Client: A tyrosine on a strand of my target, a bacterial MvaI/BcnI restriction endonuclease domain-containing protein, sits among greasy side chains. What suits that site?

Target: MPSKRKGPTGVGYTFESELNLKETNIAIPDLGGRIELKTTRSNSKSFVTLFTFNKSVWQIHPKKVIEKYGYFDENKRHCLYVTVGFETPNNQGLLLDMDRTNKNLQLKDTSGLLLGNWKMSHIIAKFLSKMGRLIVVFSDTRKKKPGMEEFFYKSAYLLENPSDDNFVVAIRKKSAYVDIRMYLRPNGSVRNHGTGFRVYEKDLELLYENKAALI

Starting minibinder: SEVELDSEALRRLAKNPDNVGTVAYGIAVVRAELKFIKDPEERERLRREAIAAMRDAIEHLARAADPDDAQYMNHLRFARRLLENVERMRN

This is the structural model for those sequences.
């Protein structure tokens, strides 16, 4: 077997293929958590979607939100597919704000009208269930040609103990964002793909209280 | 409800060189889990058992290594660096 496939020019092999394996049969202790693995390029400018939150948060019926703040796409669907950040309105006039007294993340328009509301305690609970412990591996890649990449691992960190305070900081620093993704079907009903919570890959550590180098 | 760290799985994975990346990932997971063992004596015992398994796994993968396979060698070096981190975990 090995003699048939040895050498740098053998069957295609990438670190993503090896690191995209879901949990192996390695027994993970039942300490109440799982460890997610994320590999990223050292100077990534990309977002990571942390999770999707489908619980209803709307203070105004979503149909009316689409009708007032939405737009028509190339398929003539009345839709609202937007990224919303802290304080600065996006092109559709939507922004995030914080209710510090009740620890709520708020979706508003430029007039201050409350459109949606998430309890930070629910956001953190959802995040803990998905990404409470994260191993981030930073790498560089170099392409020799299409489909042939060489990878170079530079660093690795264990990130633990996310908190609502860290999420608030990440939002206020404009490192974390909310994605709204919904449209009106022809019959007038709303198709809602859920609220996405996203952060820049380079800023993942901001969500966590603990960071430990692994190399 | 007892928790057991199964470092022996690393030896099993290393029998197949295609698992070099998975072994490196497994070392990182074991490193992370050792942090949460509360009893210092048990943590140190499990750390020593883990280091033995990691060394055996890496040695086996190193014997199968093709030095011209850059990706394999990158994974193997990563695994070694992770092991060094576990070896330094005395506190």
């Amino acid at each position: 077997m090995p003699s048939k496939r040895k050498g740098p020019t053998g069957v295609g092999y990438t670190f993503e293929s090896e690191l995209n394996l879901k949990e192996t049969n390695i027994a993970i202790p039942d300490l109440g958590g799982r460890i997610e693995l994320k590999t990223t390029r050292s100077n990534s400018k990309s977002f990571v979607t942390l999770f999707t939150f489908n619980k209803s948060v709307w203070q105004i019926h979503p149909k009316k939100v689409i009708e007032k703040y939405g737009y028509f796409d190339e398929n003539k669907r009345h839709c609202l597919y937007v990224t919303v950040g802290f304080e600065t309105p996006n092109n559709q006039g939507l922004l995030l704000d914080m209710d510090r007294t009740n620890k709520n993340l708020q979706l508003k328009d430029t007039s201050g009208l409350l459109l949606g509301n998430w309890k930070m305690s629910h956001i953190i609970a959802k995040f803990l269930s998905k990404m409470g412990r994260l191993i981030v591996v930073f790498s560089d890649t170099r392409k020799k040609k299409p489909g042939m990449e060489e990878f170079f691992y530079k660093s690795a960190y264990l990130l633990e103990n996310p908190s609502d305070d860290n999420f608030v900081v990440a939002i206020r620093k404009k490192s974390a964002y909310v994605d709204i993704r919904m449209y009106l079907r022809p019959n007038g009903s709303v198709r809602n793909h859920g609220t996405g919570f996203r952060v820049y890959e380079k800023d993942l550590e901001l969500l966590y209280e603990n960071k430990a180098a692994l190399i | 409800s007892e928790v057991e760290l199964d470092s022996e799985a690393l030896r099993r994975l290393a029998k197949n060189p295609d698992n070099v990346g998975t072994v490196a990932y497994g070392i990182a997971v074991v490193r992370a889990e050792l942090k949460f063992i509360k009893d210092p004596e048990e943590r140190e015992r499990l750390r020593r058992e883990a280091i033995a398994a990691m060394r055996d796994a890496i040695e086996h993968l190193a014997r199968a290594a093709d030095p011209d396979d850059a990706q394999y060698m990158n994974h193997l070096r990563f695994a070694r660096r992770l092991l060094e981190n576990v070896e330094r975990m005395r506190n």

Consultant: That is the target's Tyr153, facing binder helix 4, with helix 2 alongside. Structures and outcomes here are computed, not measured. Each mutant is compared with the reference, the best binder so far.

Client: What about E33W with F78M? Glu33 touches target Ile35 and pairs with Arg133; Phe78 meets target Val137, Tyr153, Ala156 and Ile215.

Consultant: The modelled interface deteriorates sharply, and the binder has no reliable placement. Losing either the salt bridge or the ring could be responsible.

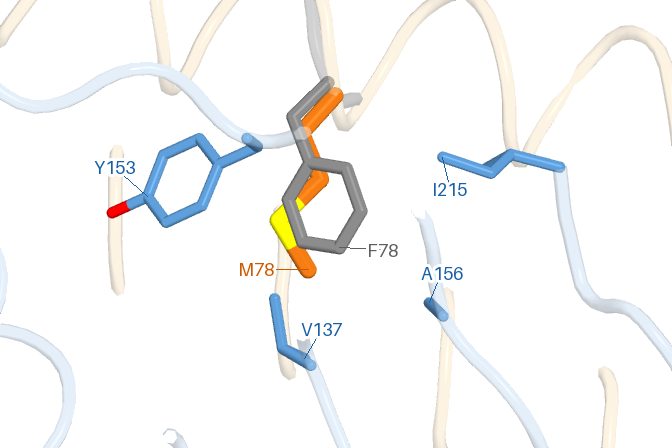
F78M near target Val137, Tyr153 and Ile215, with old side chains gray, new ones orange and target residues blue. Throughout, dashed lines are the polar contacts of just the one model drawn; the text follows the consensus of the predictions, so the two can differ.

Client: And L5R, where Leu5 has no lasting target contact?

Consultant: It is predicted to improve binding and becomes the reference. Arg5 only grazes target Gly32, but the binder repositions, and its Glu2 pairs with target Arg34. The benefit may be indirect.

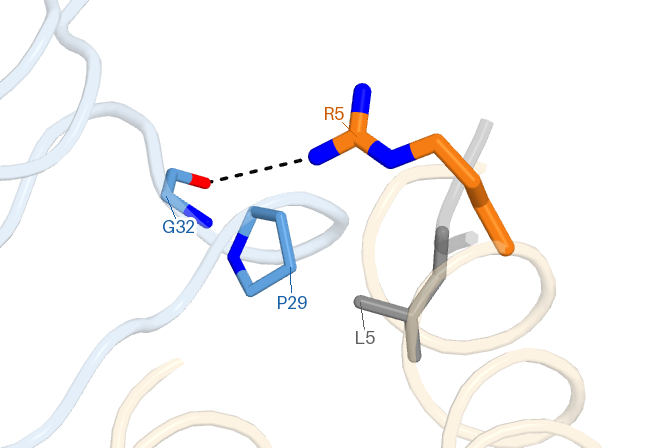
L5R near target Pro29 and Gly32.

Client: E2D with Y25L? Glu2 has that salt bridge; Tyr25 touches target Leu37 and Val137 and hydrogen-bonds to Thr39.

Consultant: The pair is computed to be favorable and is kept. Asp2 loses the bridge, while Leu25 nestles against target Leu37, Val137 and Tyr153. Leucine may fit this greasy patch better, though neither change is isolated.

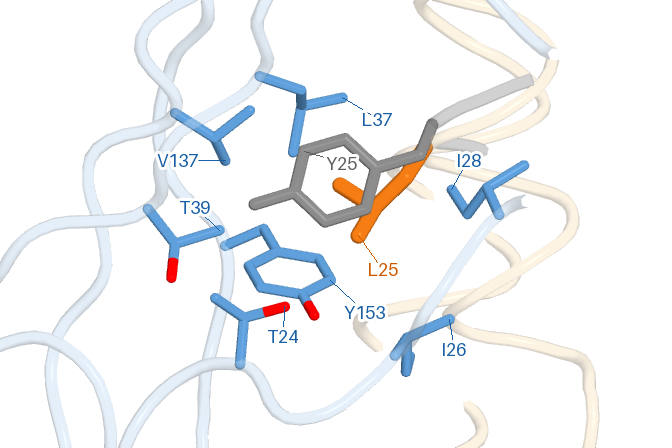
Y25L among target Leu37, Thr39, Val137 and Tyr153.

Client: R31F with E33Q? Arg31 leans on target Leu214, and Glu33 now hydrogen-bonds to target Gly32's backbone.

Consultant: The modelled interface improves, giving a new reference. Phe31 and binder Lys35 meet Leu214, while Gln33 loses contact. A hydrophobic ring plausibly suits that leucine, but the credit cannot be divided.

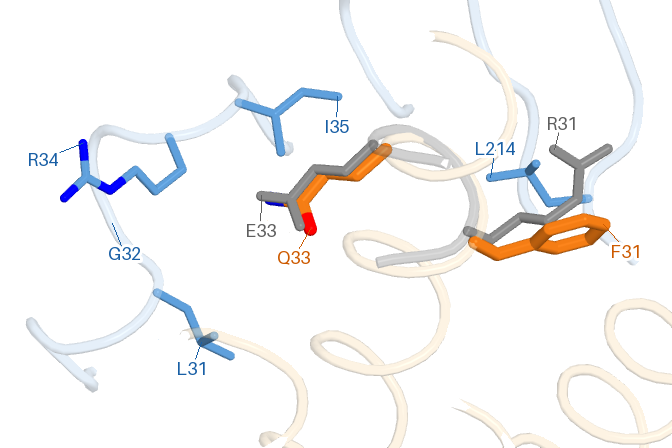
R31F and E33Q near target Leu214 and Gly32.

Client: G21M, H75M and F78S? Gly21 brushes target Tyr153. His75 touches it and hydrogen-bonds to target Phe151's backbone, and Phe78 spans the target's Val137, Tyr153 to Ser155, and Ile215.

Consultant: They are predicted to impair binding severely. Met21 reaches target Phe15, but Met75 lacks the hydrogen bond and Ser78 hardly reaches Tyr153. Those losses probably outweigh the gain.

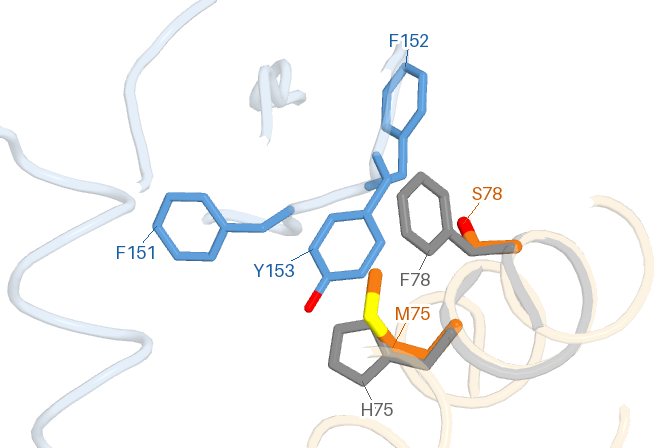
H75M and F78S beside target Phe151, Phe152 and Tyr153.

Client: L13M and A64G, at positions without steady target contacts?

Consultant: They are predicted to be harmless, with no clear gain, so the reference stays. Neither new residue engages the target.

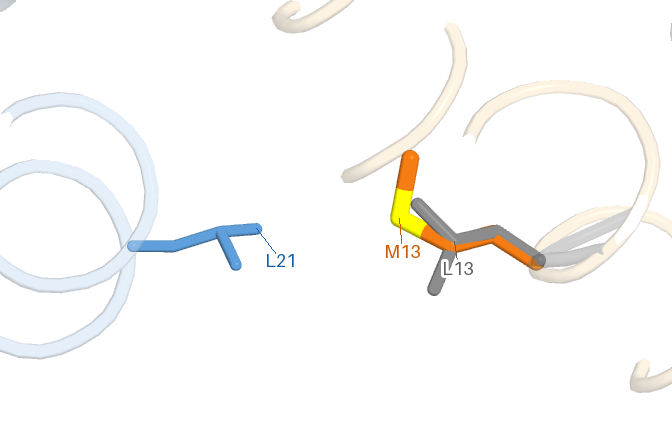
L13M near target Leu21.

Client: A9F and N19I, where neither original residue engages the target?

Consultant: That mutant is computed to be strongly unfavorable. The replacements make no steady contact either, yet binder Leu25 loses target Tyr153 and binder Ala32 loses target Ile135. The contacts don't reveal why the binder moves.

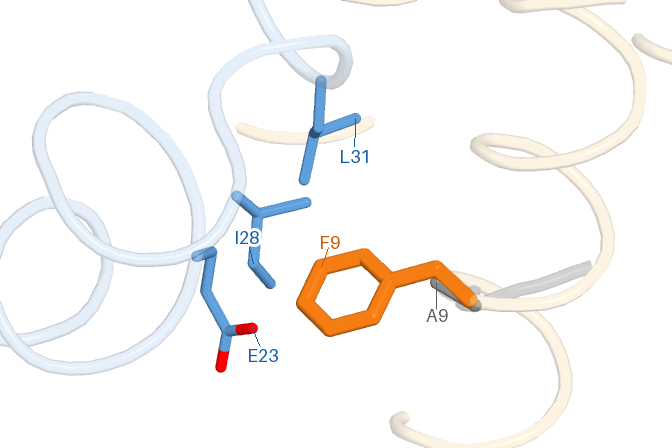
A9F near target Glu23, Ile28 and Leu31.

Client: N74Y? Asn74 touches target Phe152 and hydrogen-bonds to Tyr153's backbone.

Consultant: It is predicted to be harmful. Tyr74 retains both interactions and adds contact with Tyr153, but binder Ala70 loses target Phe152 and binder Phe78 loses target Val137. The bulkier ring may displace helix 4.

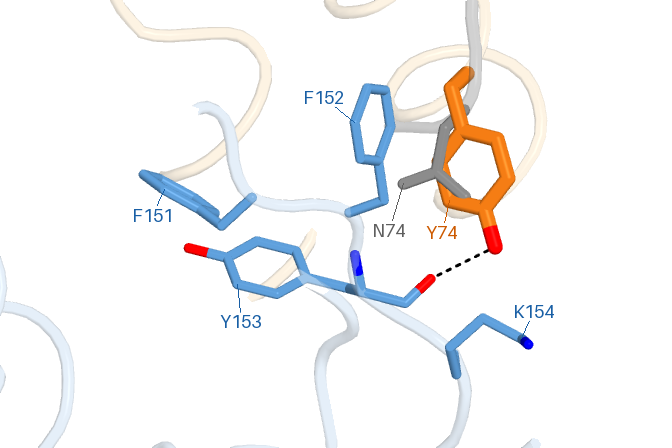
N74Y beside target Phe151 through Lys154.

Client: F36I? Phe36 rests against target Ile35, Arg133, Leu158 and Glu160.

Consultant: Predicted binding is essentially unchanged, and the reference stands. Ile36 keeps only Ile35 and Arg133, suggesting the other two contacts are dispensable.

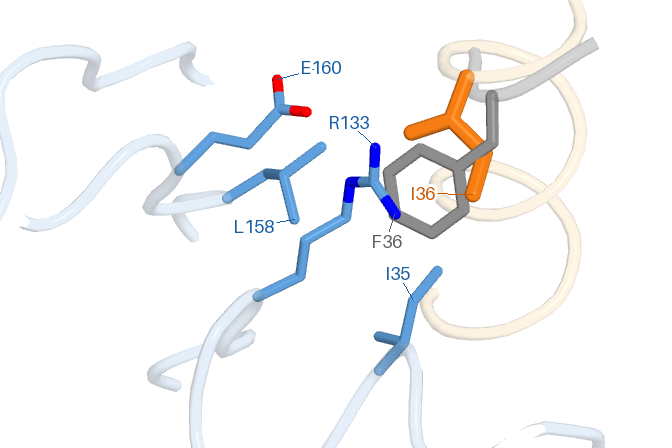
F36I with target Ile35, Arg133, Leu158 and Glu160.

Client: G21F with L25F? Gly21 skims target Tyr153; Leu25 sits against target Leu37, Thr39, Val137 and Tyr153.

Consultant: The modelled interface deteriorates. Phe21 reaches target Glu18 and Leu19, and Phe25 adds target Ile26, but binder Ala70 and Gln71 lose contacts. The extra bulk may unseat helix 4.

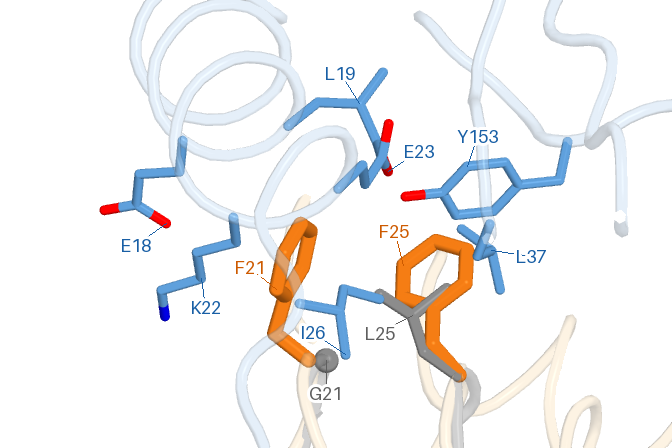
G21F and L25F near target Glu18, Leu19, Ile26 and Leu37.

Client: L25Y with F36M? Leu25 occupies that same patch, and Phe36 still spans target Ile35, Arg133, Leu158 and Glu160.

Consultant: A large loss of binding is predicted. Tyr25 hydrogen-bonds to target Tyr153 but leaves Val137, and Met36 retains only Arg133. Helix 4 loses the same contacts as with Phe25, hinting that rings fit poorly here, though Met36 may contribute.

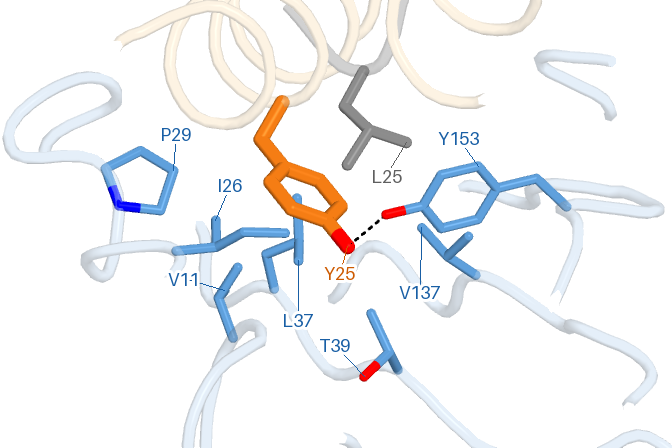
L25Y among target Ile26, Leu37, Thr39 and Tyr153.

Client: R5L, F31M and Q71N? Arg5 now has no steady partner, Phe31 touches target Leu214, and Gln71 contacts target Glu150 and Phe152 while hydrogen-bonding to Phe151's backbone.

Consultant: Together they are predicted to be very harmful. Leu5 makes no contact, Met31 still meets Leu214, and Asn71 keeps only the hydrogen bond. Its shorter reach may matter, as may undoing L5R.

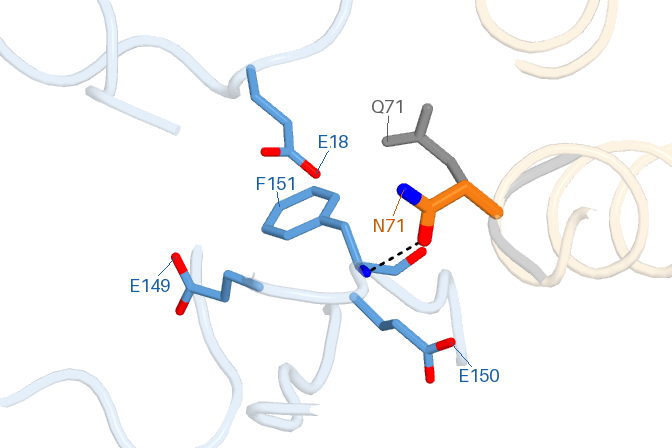
Q71N near target Glu149, Glu150 and Phe151.

Client: F36E with A70P? Phe36 has its usual partners, including target Ile35 and Arg133, and Ala70 touches target Phe152.

Consultant: This is computed to be unfavorable. Glu36 forms a salt bridge with Arg133 but leaves Ile35, and Pro70 only skims target Arg142 and Phe152. The charge pair apparently cannot offset the lost nonpolar contact.

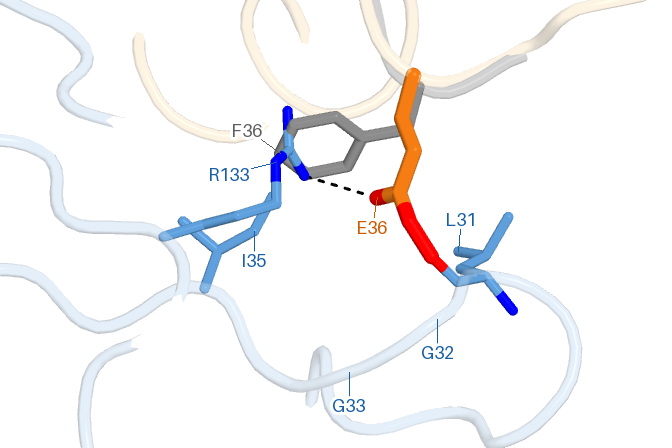
F36E near target Ile35 and Arg133.

Client: D18Y, F36I and A64G? Only Phe36 touches the target, at Ile35, Arg133, Leu158 and Glu160.

Consultant: The combination is predicted to be helpful and becomes the reference. Ile36 holds Ile35 and Arg133; Tyr18 and Gly64 have no steady partners. F36I and A64G each appeared in neutral mutants, which points toward D18Y or a joint effect, unexplained by the contacts.

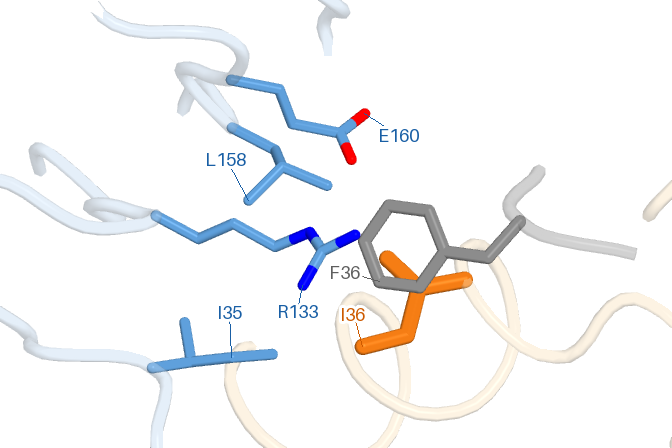
F36I beside target Ile35, Arg133, Leu158 and Glu160.

Client: Y18L, in that loop without target contacts?

Consultant: The modelled interface is about as good, so Tyr18 stays. Leu18 also makes no contact, and binder Ala24 loses target Tyr153. A ring seems unnecessary at 18.

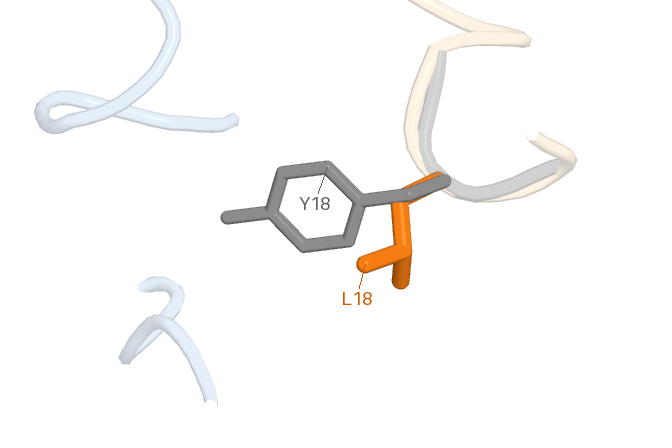
Y18L, with no target residue close enough to draw.

Client: Y18T with F31Q? Tyr18 has no target partner, and Phe31 lies against target Leu214.

Consultant: These are predicted to impair binding greatly. Thr18 stays unengaged. Gln31 touches Leu214 and hydrogen-bonds to its backbone, but binder Ala24 and Leu25 both lose target Tyr153. Either polar replacement might unsettle helix 2.

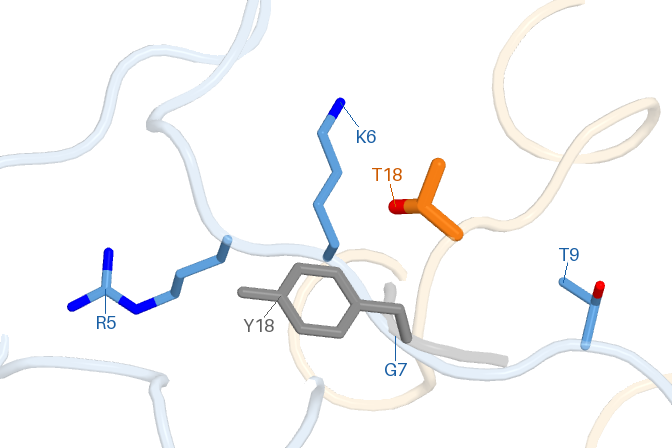
Y18T near target Arg5, Lys6, Gly7 and Thr9.

Client: Which design is best overall?

Consultant: The one carrying E2D, L5R, D18Y, Y25L, R31F, E33Q, F36I and A64G. Its interface is confidently modelled, and its predicted binding is far better than the starting design's.

Final sequence: SDVERDSEALRRLAKNPYNVGTVALGIAVVFAQLKIIKDPEERERLRREAIAAMRDAIEHLARGADPDDAQYMNHLRFARRLLENVERMRN

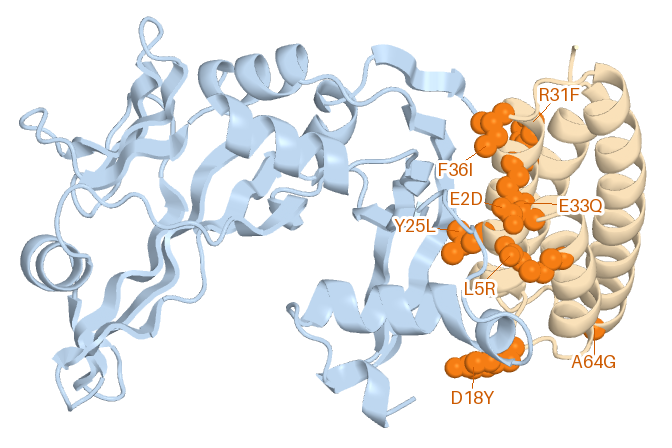
The final complex, with the target pale blue, the binder pale orange and changed side chains as orange spheres.

Client: So what does this target want?

Consultant: The predictions favor nonpolar side chains of suitable size on helix 2: leucine at 25 against target Leu37, Val137 and Tyr153, phenylalanine at 31 against target Leu214, and isoleucine or phenylalanine at 36 against target Ile35 and Arg133.

On helix 4, they favor Gln71, Asn74 and His75 hydrogen-bonding to the backbone of target Phe151 and Tyr153, with Phe78 covering target Val137, Tyr153 and Ile215. Away from the main interface, they favor Arg5 and tyrosine or leucine at 18.

They discourage rings at 25 and 74, replacing Phe78, and trading nonpolar contact for polar bonds at 31 or 36. Most of these preferences are inferred from combined changes, so they remain tentative.